# Nanobody mutations against the exodeoxyribonuclease 7 small subunit

Target, the bacterial exodeoxyribonuclease 7 small subunit: MKKNPVDIESMTYEQAYAELEQVVAALEGDQSALEESLALFERGQALARRCALLLDQAELRVRQLRVELGTLETGEED

Starting nanobody, numbered sequentially along the chain: EVQLVESGGGVVQPGGSLRLSCAASGSISGALLMAWYRQAPGKQRELVALITSRGSSNSADSVKGRFTISRVNAKDTVYLQMNSLRPEDTALYYCYMMFADGPGPSDYWGQGTLVTVSS

The two are predicted to dock like this:
Amino acid sequence: MKKNPVDIESMTYEQAYAELEQVVAALEGDQSALEESLALFERGQALARRCALLLDQAELRVRQLRVELGTLETGEED
Amino acid sequence: EVQLVESGGGVVQPGGSLRLSCAASGSISGALLMAWYRQAPGKQRELVALITSRGSSNSADSVKGRFTISRVNAKDTVYLQMNSLRPEDTALYYCYMMFADGPGPSDYWGQGTLVTVSS
Repeated sequence: MKKNPVDIESMTYEQAYAELEQVVAALEGDQSALEESLALFERGQALARRCALLLDQAELRVRQLRVELGTLETGEED
Repeated sequence: EVQLVESGGGVVQPGGSLRLSCAASGSISGALLMAWYRQAPGKQRELVALITSRGSSNSADSVKGRFTISRVNAKDTVYLQMNSLRPEDTALYYCYMMFADGPGPSDYWGQGTLVTVSS
């Protein structure tokens, strides 16, 4: 059963990481229903991937900025 | 980056047992979540069992009482003990691990090990 109370695709890194910590804590607690444990696990995977995506996007933006600044500093193509 | 290598798959008769191993290239003491999945031909991949870093575990109803997930941090390895195997357990079995260490959360998949249960 997969029902996301908050759209993961709209989360910031901090929001996704905070919820990931909550999901892991819930999985380490006593679960009365197997289906809820599986759903929590799947949500944790999605949250981890969201965090990874946002970190990759930030790294790409830094690399692009370095290229742009390098171009401006030289004033010519490299 | 962590690499996961599964082993222990093979051909076994119904009622038999196998133990799958998933060796990680790095320490698993910092892993948040570890799991086994399986995918039978023509079917969607499904979660079989999970275990947390603190040892809490659970398994799918279809394998509960027959499959047990465990981990040995000193060997950086996660296991799946499969007992009372049935033909419907035939699948490619994948190891999964999620880490929170390093720059941020990341997850990794193994390449899979084939289990065939046939008479």

However plausible, the structures and binding effects described here were computed, not measured.

## Round 1: Leu33 to Ile, Ser53 to Leu

Predicted affinity rose with Ile33 in CDR1 and Leu53 in CDR2, and both were kept. Ile33 retained leucine's contacts with target Val24 and Phe41 but not Leu27. Leu53 gave up serine's hydrogen bond to target Glu28, while binder Thr52 gained one.

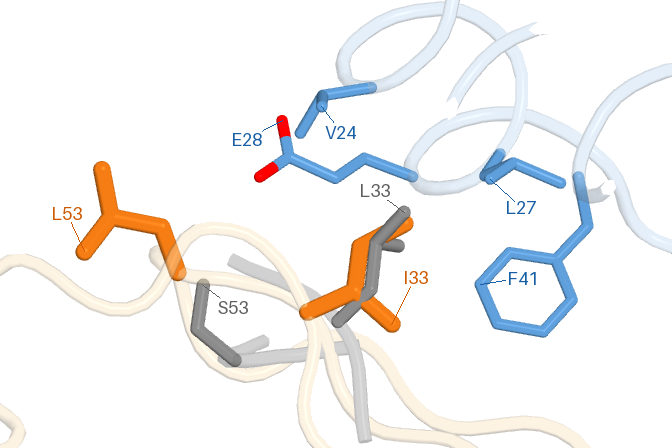
Leu33 to Ile and Ser53 to Leu, with old side chains gray, new ones orange, and target Val24, Leu27, Glu28 and Phe41 blue. Here and below, any dashes link polar atoms that lie close in one sampled model; the discussion ignores those that don't recur across predictions.

## Round 2: Phe99 to Tyr, Asp107 to Ala

This CDR3 pair made predicted binding far weaker and was dropped. Phe99 had only grazed target Ala48, whereas Asp107 had formed a salt bridge with target Arg49. The variant could not be placed reliably; losing the charge pair was a possible cause.

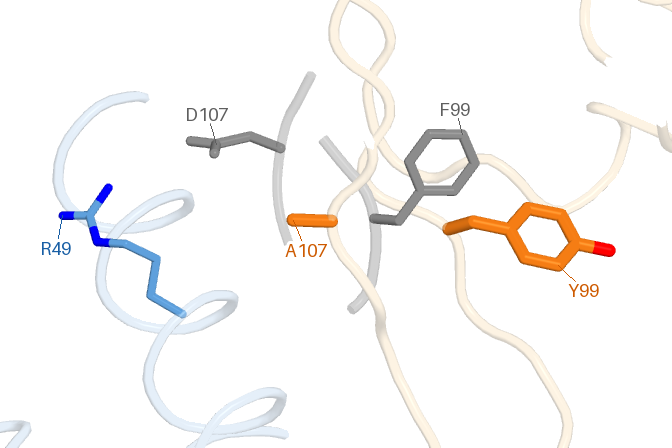
Phe99 to Tyr and Asp107 to Ala, with target Arg49.

## Round 3: Ser57 to Thr, Met98 to Leu, Ala100 to Lys

These mutations were expected to reduce affinity greatly and were discarded. Ala100 had nestled against target Tyr17 and Ala48, its backbone hydrogen-bonded to Tyr13. Lysine, perhaps too long for that space, only brushed Tyr17, and the binder shifted. Leu98 kept target Ala48 but lost Phe41, while neither Ser57 nor Thr57 made lasting contact.

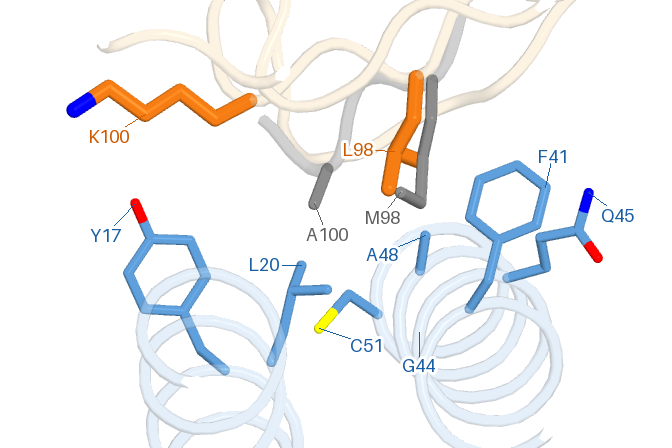
Ala100 to Lys and Met98 to Leu, near target Tyr17, Phe41 and Ala48.

## Round 4: Ser106 to Glu

With glutamate at CDR3 position 106, predicted affinity fell, so serine stayed. Ser106 had rested on target Ala48 and Arg49. Glu106 lay near target Asp56, where the two negative charges probably repelled each other.

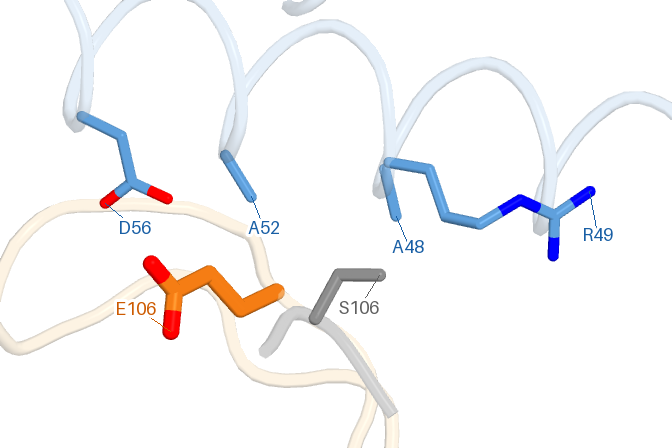
Ser106 to Glu, with target Ala48, Arg49, Ala52 and Asp56.

## Round 5: Gly102 to Arg

Arginine at CDR3 position 102 was expected to enhance affinity and joined the best design so far. Like glycine, it only skimmed target Ala52 and Leu55, so the contacts did not explain the gain.

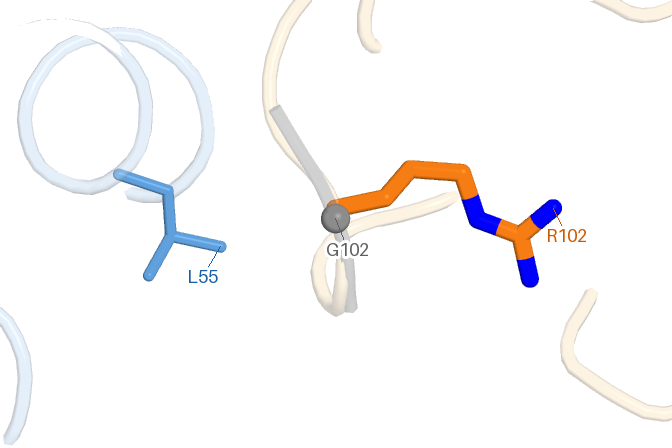
Gly102 to Arg, beside target Leu55.

## Round 6: Tyr96 to Glu

Predicted binding was weaker with glutamate at CDR3 position 96, and tyrosine was retained. Tyr96 had lain against target Phe41 and Gln45 and hydrogen-bonded to the latter. Glu96 preserved only the hydrogen bond, suggesting that the ring's packing mattered. Binder Asp107 also lost its salt bridge to target Arg49.

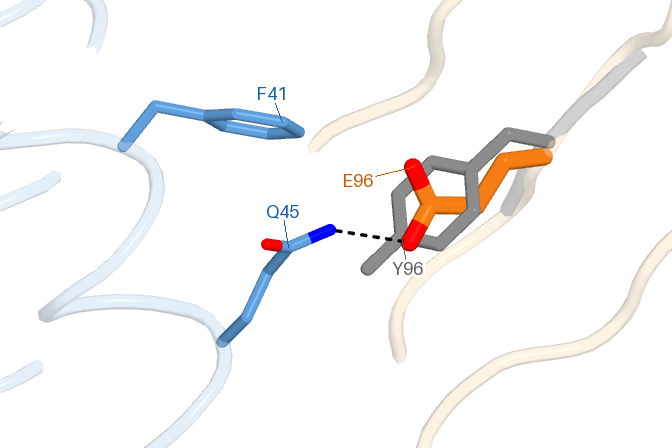
Tyr96 to Glu, with target Phe41 and Gln45.

## Round 7: Tyr96 to Ala, Asp101 to Ser, Asp107 to Asn

This variant was expected to be a much weaker binder and was set aside. No dependable pose emerged. The mutations removed both the ring against target Phe41 and the charge paired with target Arg49, and either loss could have been responsible. Asp101 had made only glancing contact with target Tyr13 and Leu55.

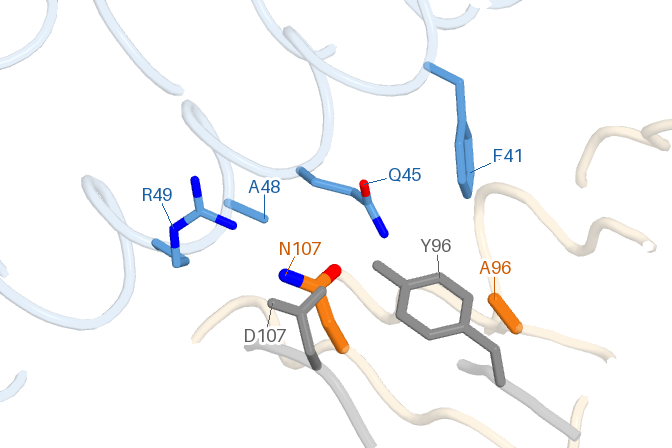
Tyr96 to Ala and Asp107 to Asn, near target Phe41, Gln45 and Arg49.

## Round 8: Ile33 to Leu

Predicted affinity fell when position 33 returned to leucine, so Ile33 remained. Isoleucine had touched target Val24 and Phe41; leucine here reached only Phe41. Isoleucine's branching may have suited this hydrophobic patch better, although leucine had reached Val24 in the starting design.

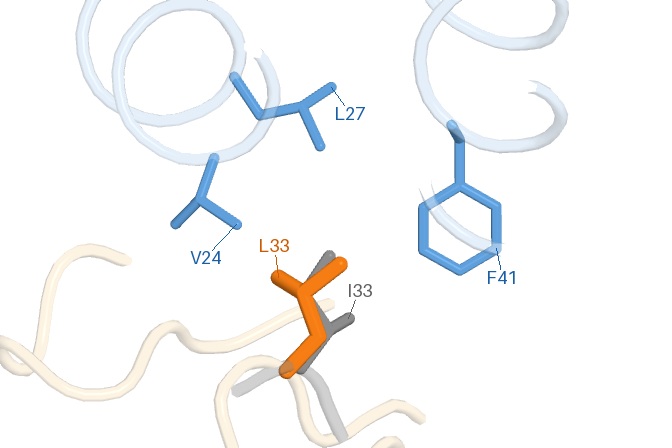
Ile33 to Leu, with target Val24, Leu27 and Phe41.

## Round 9: Leu50 to Met, Tyr96 to Trp, Pro103 to Val

Together these made predicted binding much weaker, and none was kept. All three original residues had made contacts: Leu50 with target Leu34, Tyr96 with target Phe41 and Gln45, and Pro103 with target Leu55, Asp56 and Glu59. The variant had no trustworthy pose, and no single mutation could be blamed.

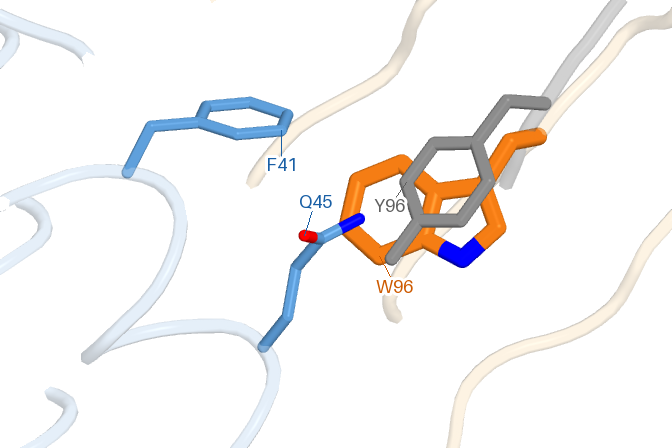
Tyr96 to Trp, with target Phe41 and Gln45.

## Round 10: Ala100 to Lys, Arg102 to Pro

Predicted affinity fell sharply with this CDR3 pair, which was rejected. Lys100 lost alanine's backbone hydrogen bond to target Tyr13 and its close fit against Tyr17, Ala48 and Cys51, again suggesting limited room. Pro102 made no stable contact and may have constrained the loop unfavorably.

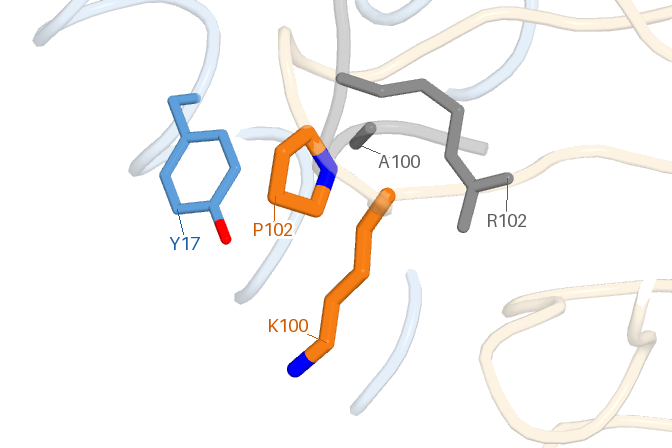
Ala100 to Lys and Arg102 to Pro near target Tyr17, with the old binder overlaid on the new pose.

## Round 11: Pro103 to Glu, Gly104 to Ala

These neighboring CDR3 mutations were expected to reduce affinity substantially and were not adopted. Pro103 had leaned on target Leu55, Asp56 and Glu59, an acidic surface likely to repel glutamate. Gly104 had skimmed target Ala52 and Asp56. Both replacements merely grazed Leu55, and binder Ala100 lost its hydrogen bond to target Tyr13.

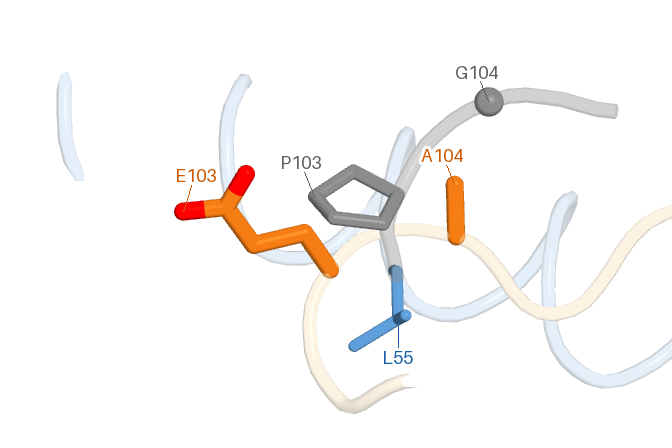
Pro103 to Glu and Gly104 to Ala near target Leu55, with the old binder overlaid on the new pose.

## Round 12: Ala100 to Phe, Asp101 to Asn

Predicted binding was far weaker with Phe100 and Asn101, and both were dropped. Phenylalanine reached target Tyr17 and Leu20 but lost alanine's contacts with Tyr13, Ala48 and Cys51, plausibly because of its bulk. Asn101, like aspartate, scarcely met target Tyr13 and Leu55.

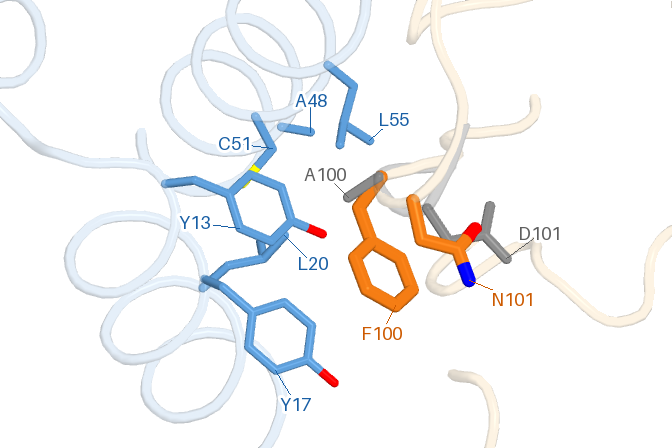
Ala100 to Phe and Asp101 to Asn, among target Tyr13, Tyr17, Leu20 and Leu55.

## Round 13: Ser56 to Glu

With glutamate at CDR2 position 56, predicted affinity fell steeply, so serine stayed. Ser56 had sat against target Glu28. A larger, negative side chain probably clashed with that acid, though the variant gave no reliable pose to confirm this.

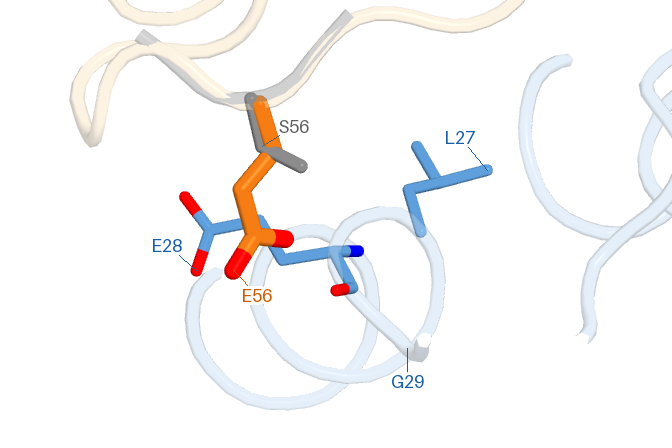
Ser56 to Glu overlaid on the earlier design's pose, with target Leu27, Glu28 and Gly29.

## Round 14: Tyr96 to Ser

The Ser96 variant was expected to be a far weaker binder and was discarded. The short side chain hardly reached target Phe41 and Gln45, and binder Asp107 lost its bridge to target Arg49. Unlike glutamate, serine also forfeited the Gln45 hydrogen bond, possibly explaining the larger penalty.

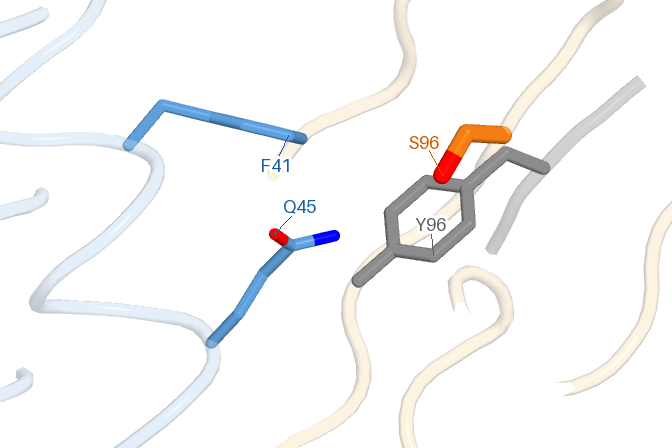
Tyr96 to Ser, with target Phe41 and Gln45.

## Round 15: Leu32 to Glu, Met98 to Leu, Asp107 to Glu

Predicted binding was stronger with these three, and all entered the best design so far. In CDR1, Glu32 kept leucine's contact with target Leu20 and added a hydrogen bond to Tyr17. Leu98 held target Gln45 and Ala48 but lost Gly44, while Glu107 preserved the salt bridge to target Arg49. The new hydrogen bond may have helped, but no mutation was tried alone.

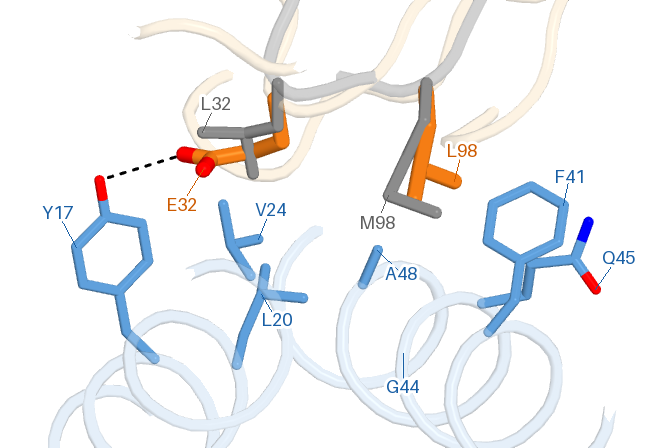
Leu32 to Glu and Met98 to Leu, near target Tyr17, Leu20, Gln45 and Ala48.

## Round 16: Glu32 to Arg, Ser59 to Gly, Gly104 to Leu

This combination was expected to reduce affinity and was not kept. Arg32 exchanged target Tyr17 and Leu20 for Val24 and salt bridges with Glu21 and Glu28. Leu104 settled on target Ala52 and Leu55, and Gly59, like serine, only brushed target Leu34. The binder shifted and its Thr52 lost the hydrogen bond to target Glu28; such losses may have outweighed the new contacts.

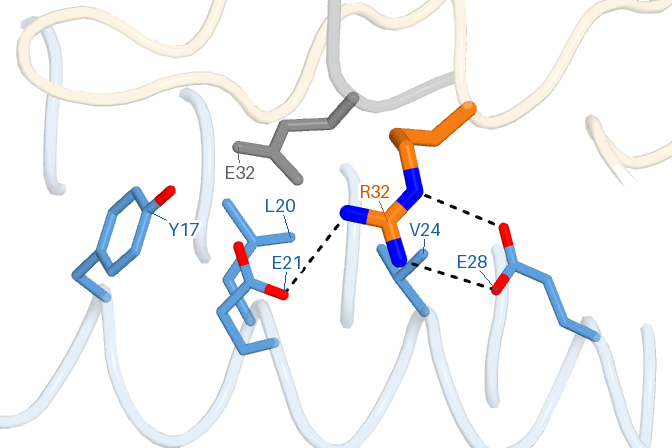
Glu32 to Arg, with target Tyr17, Leu20, Glu21, Val24 and Glu28.

## The resulting design

The overall best came from round 15, carrying Leu32 to Glu, Leu33 to Ile, Ser53 to Leu, Met98 to Leu, Gly102 to Arg and Asp107 to Glu. Its interface was confidently modelled, and its predicted binding was far stronger than the starting nanobody's.

Final sequence: EVQLVESGGGVVQPGGSLRLSCAASGSISGAEIMAWYRQAPGKQRELVALITLRGSSNSADSVKGRFTISRVNAKDTVYLQMNSLRPEDTALYYCYMLFADRPGPSEYWGQGTLVTVSS

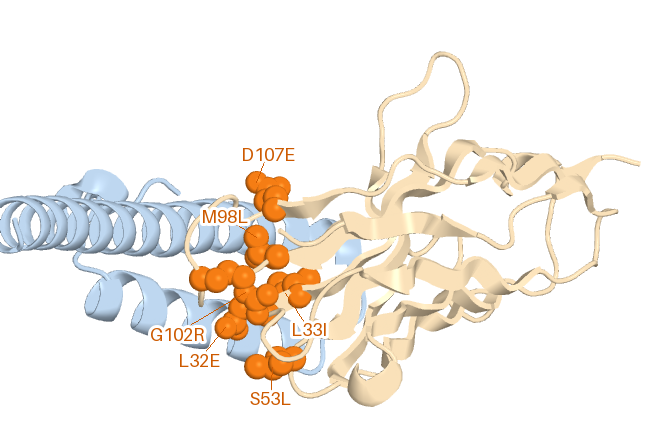
The whole final complex, with the target pale blue, the binder pale orange and the mutated side chains as orange spheres.

## What this target wants from a binder

The predictions favored packing along the target's helices, supported by polar contacts. Single mutations supported binder Ile33 and Tyr96 against target Phe41, with the tyrosine also hydrogen-bonding to Gln45, and binder Arg102 for unclear reasons.

Combined mutations suggested a small Ala100 beside target Tyr17, Ala48 and Cys51, Pro103 against target Leu55, an acid at 107 for target Arg49, and Glu32 as a hydrogen-bond partner for target Tyr17.

The predictions disfavored replacing Tyr96, adding bulk at binder position 100, and placing glutamate at binder positions 56, 106 and probably 103, near target Glu28, Asp56 or Glu59.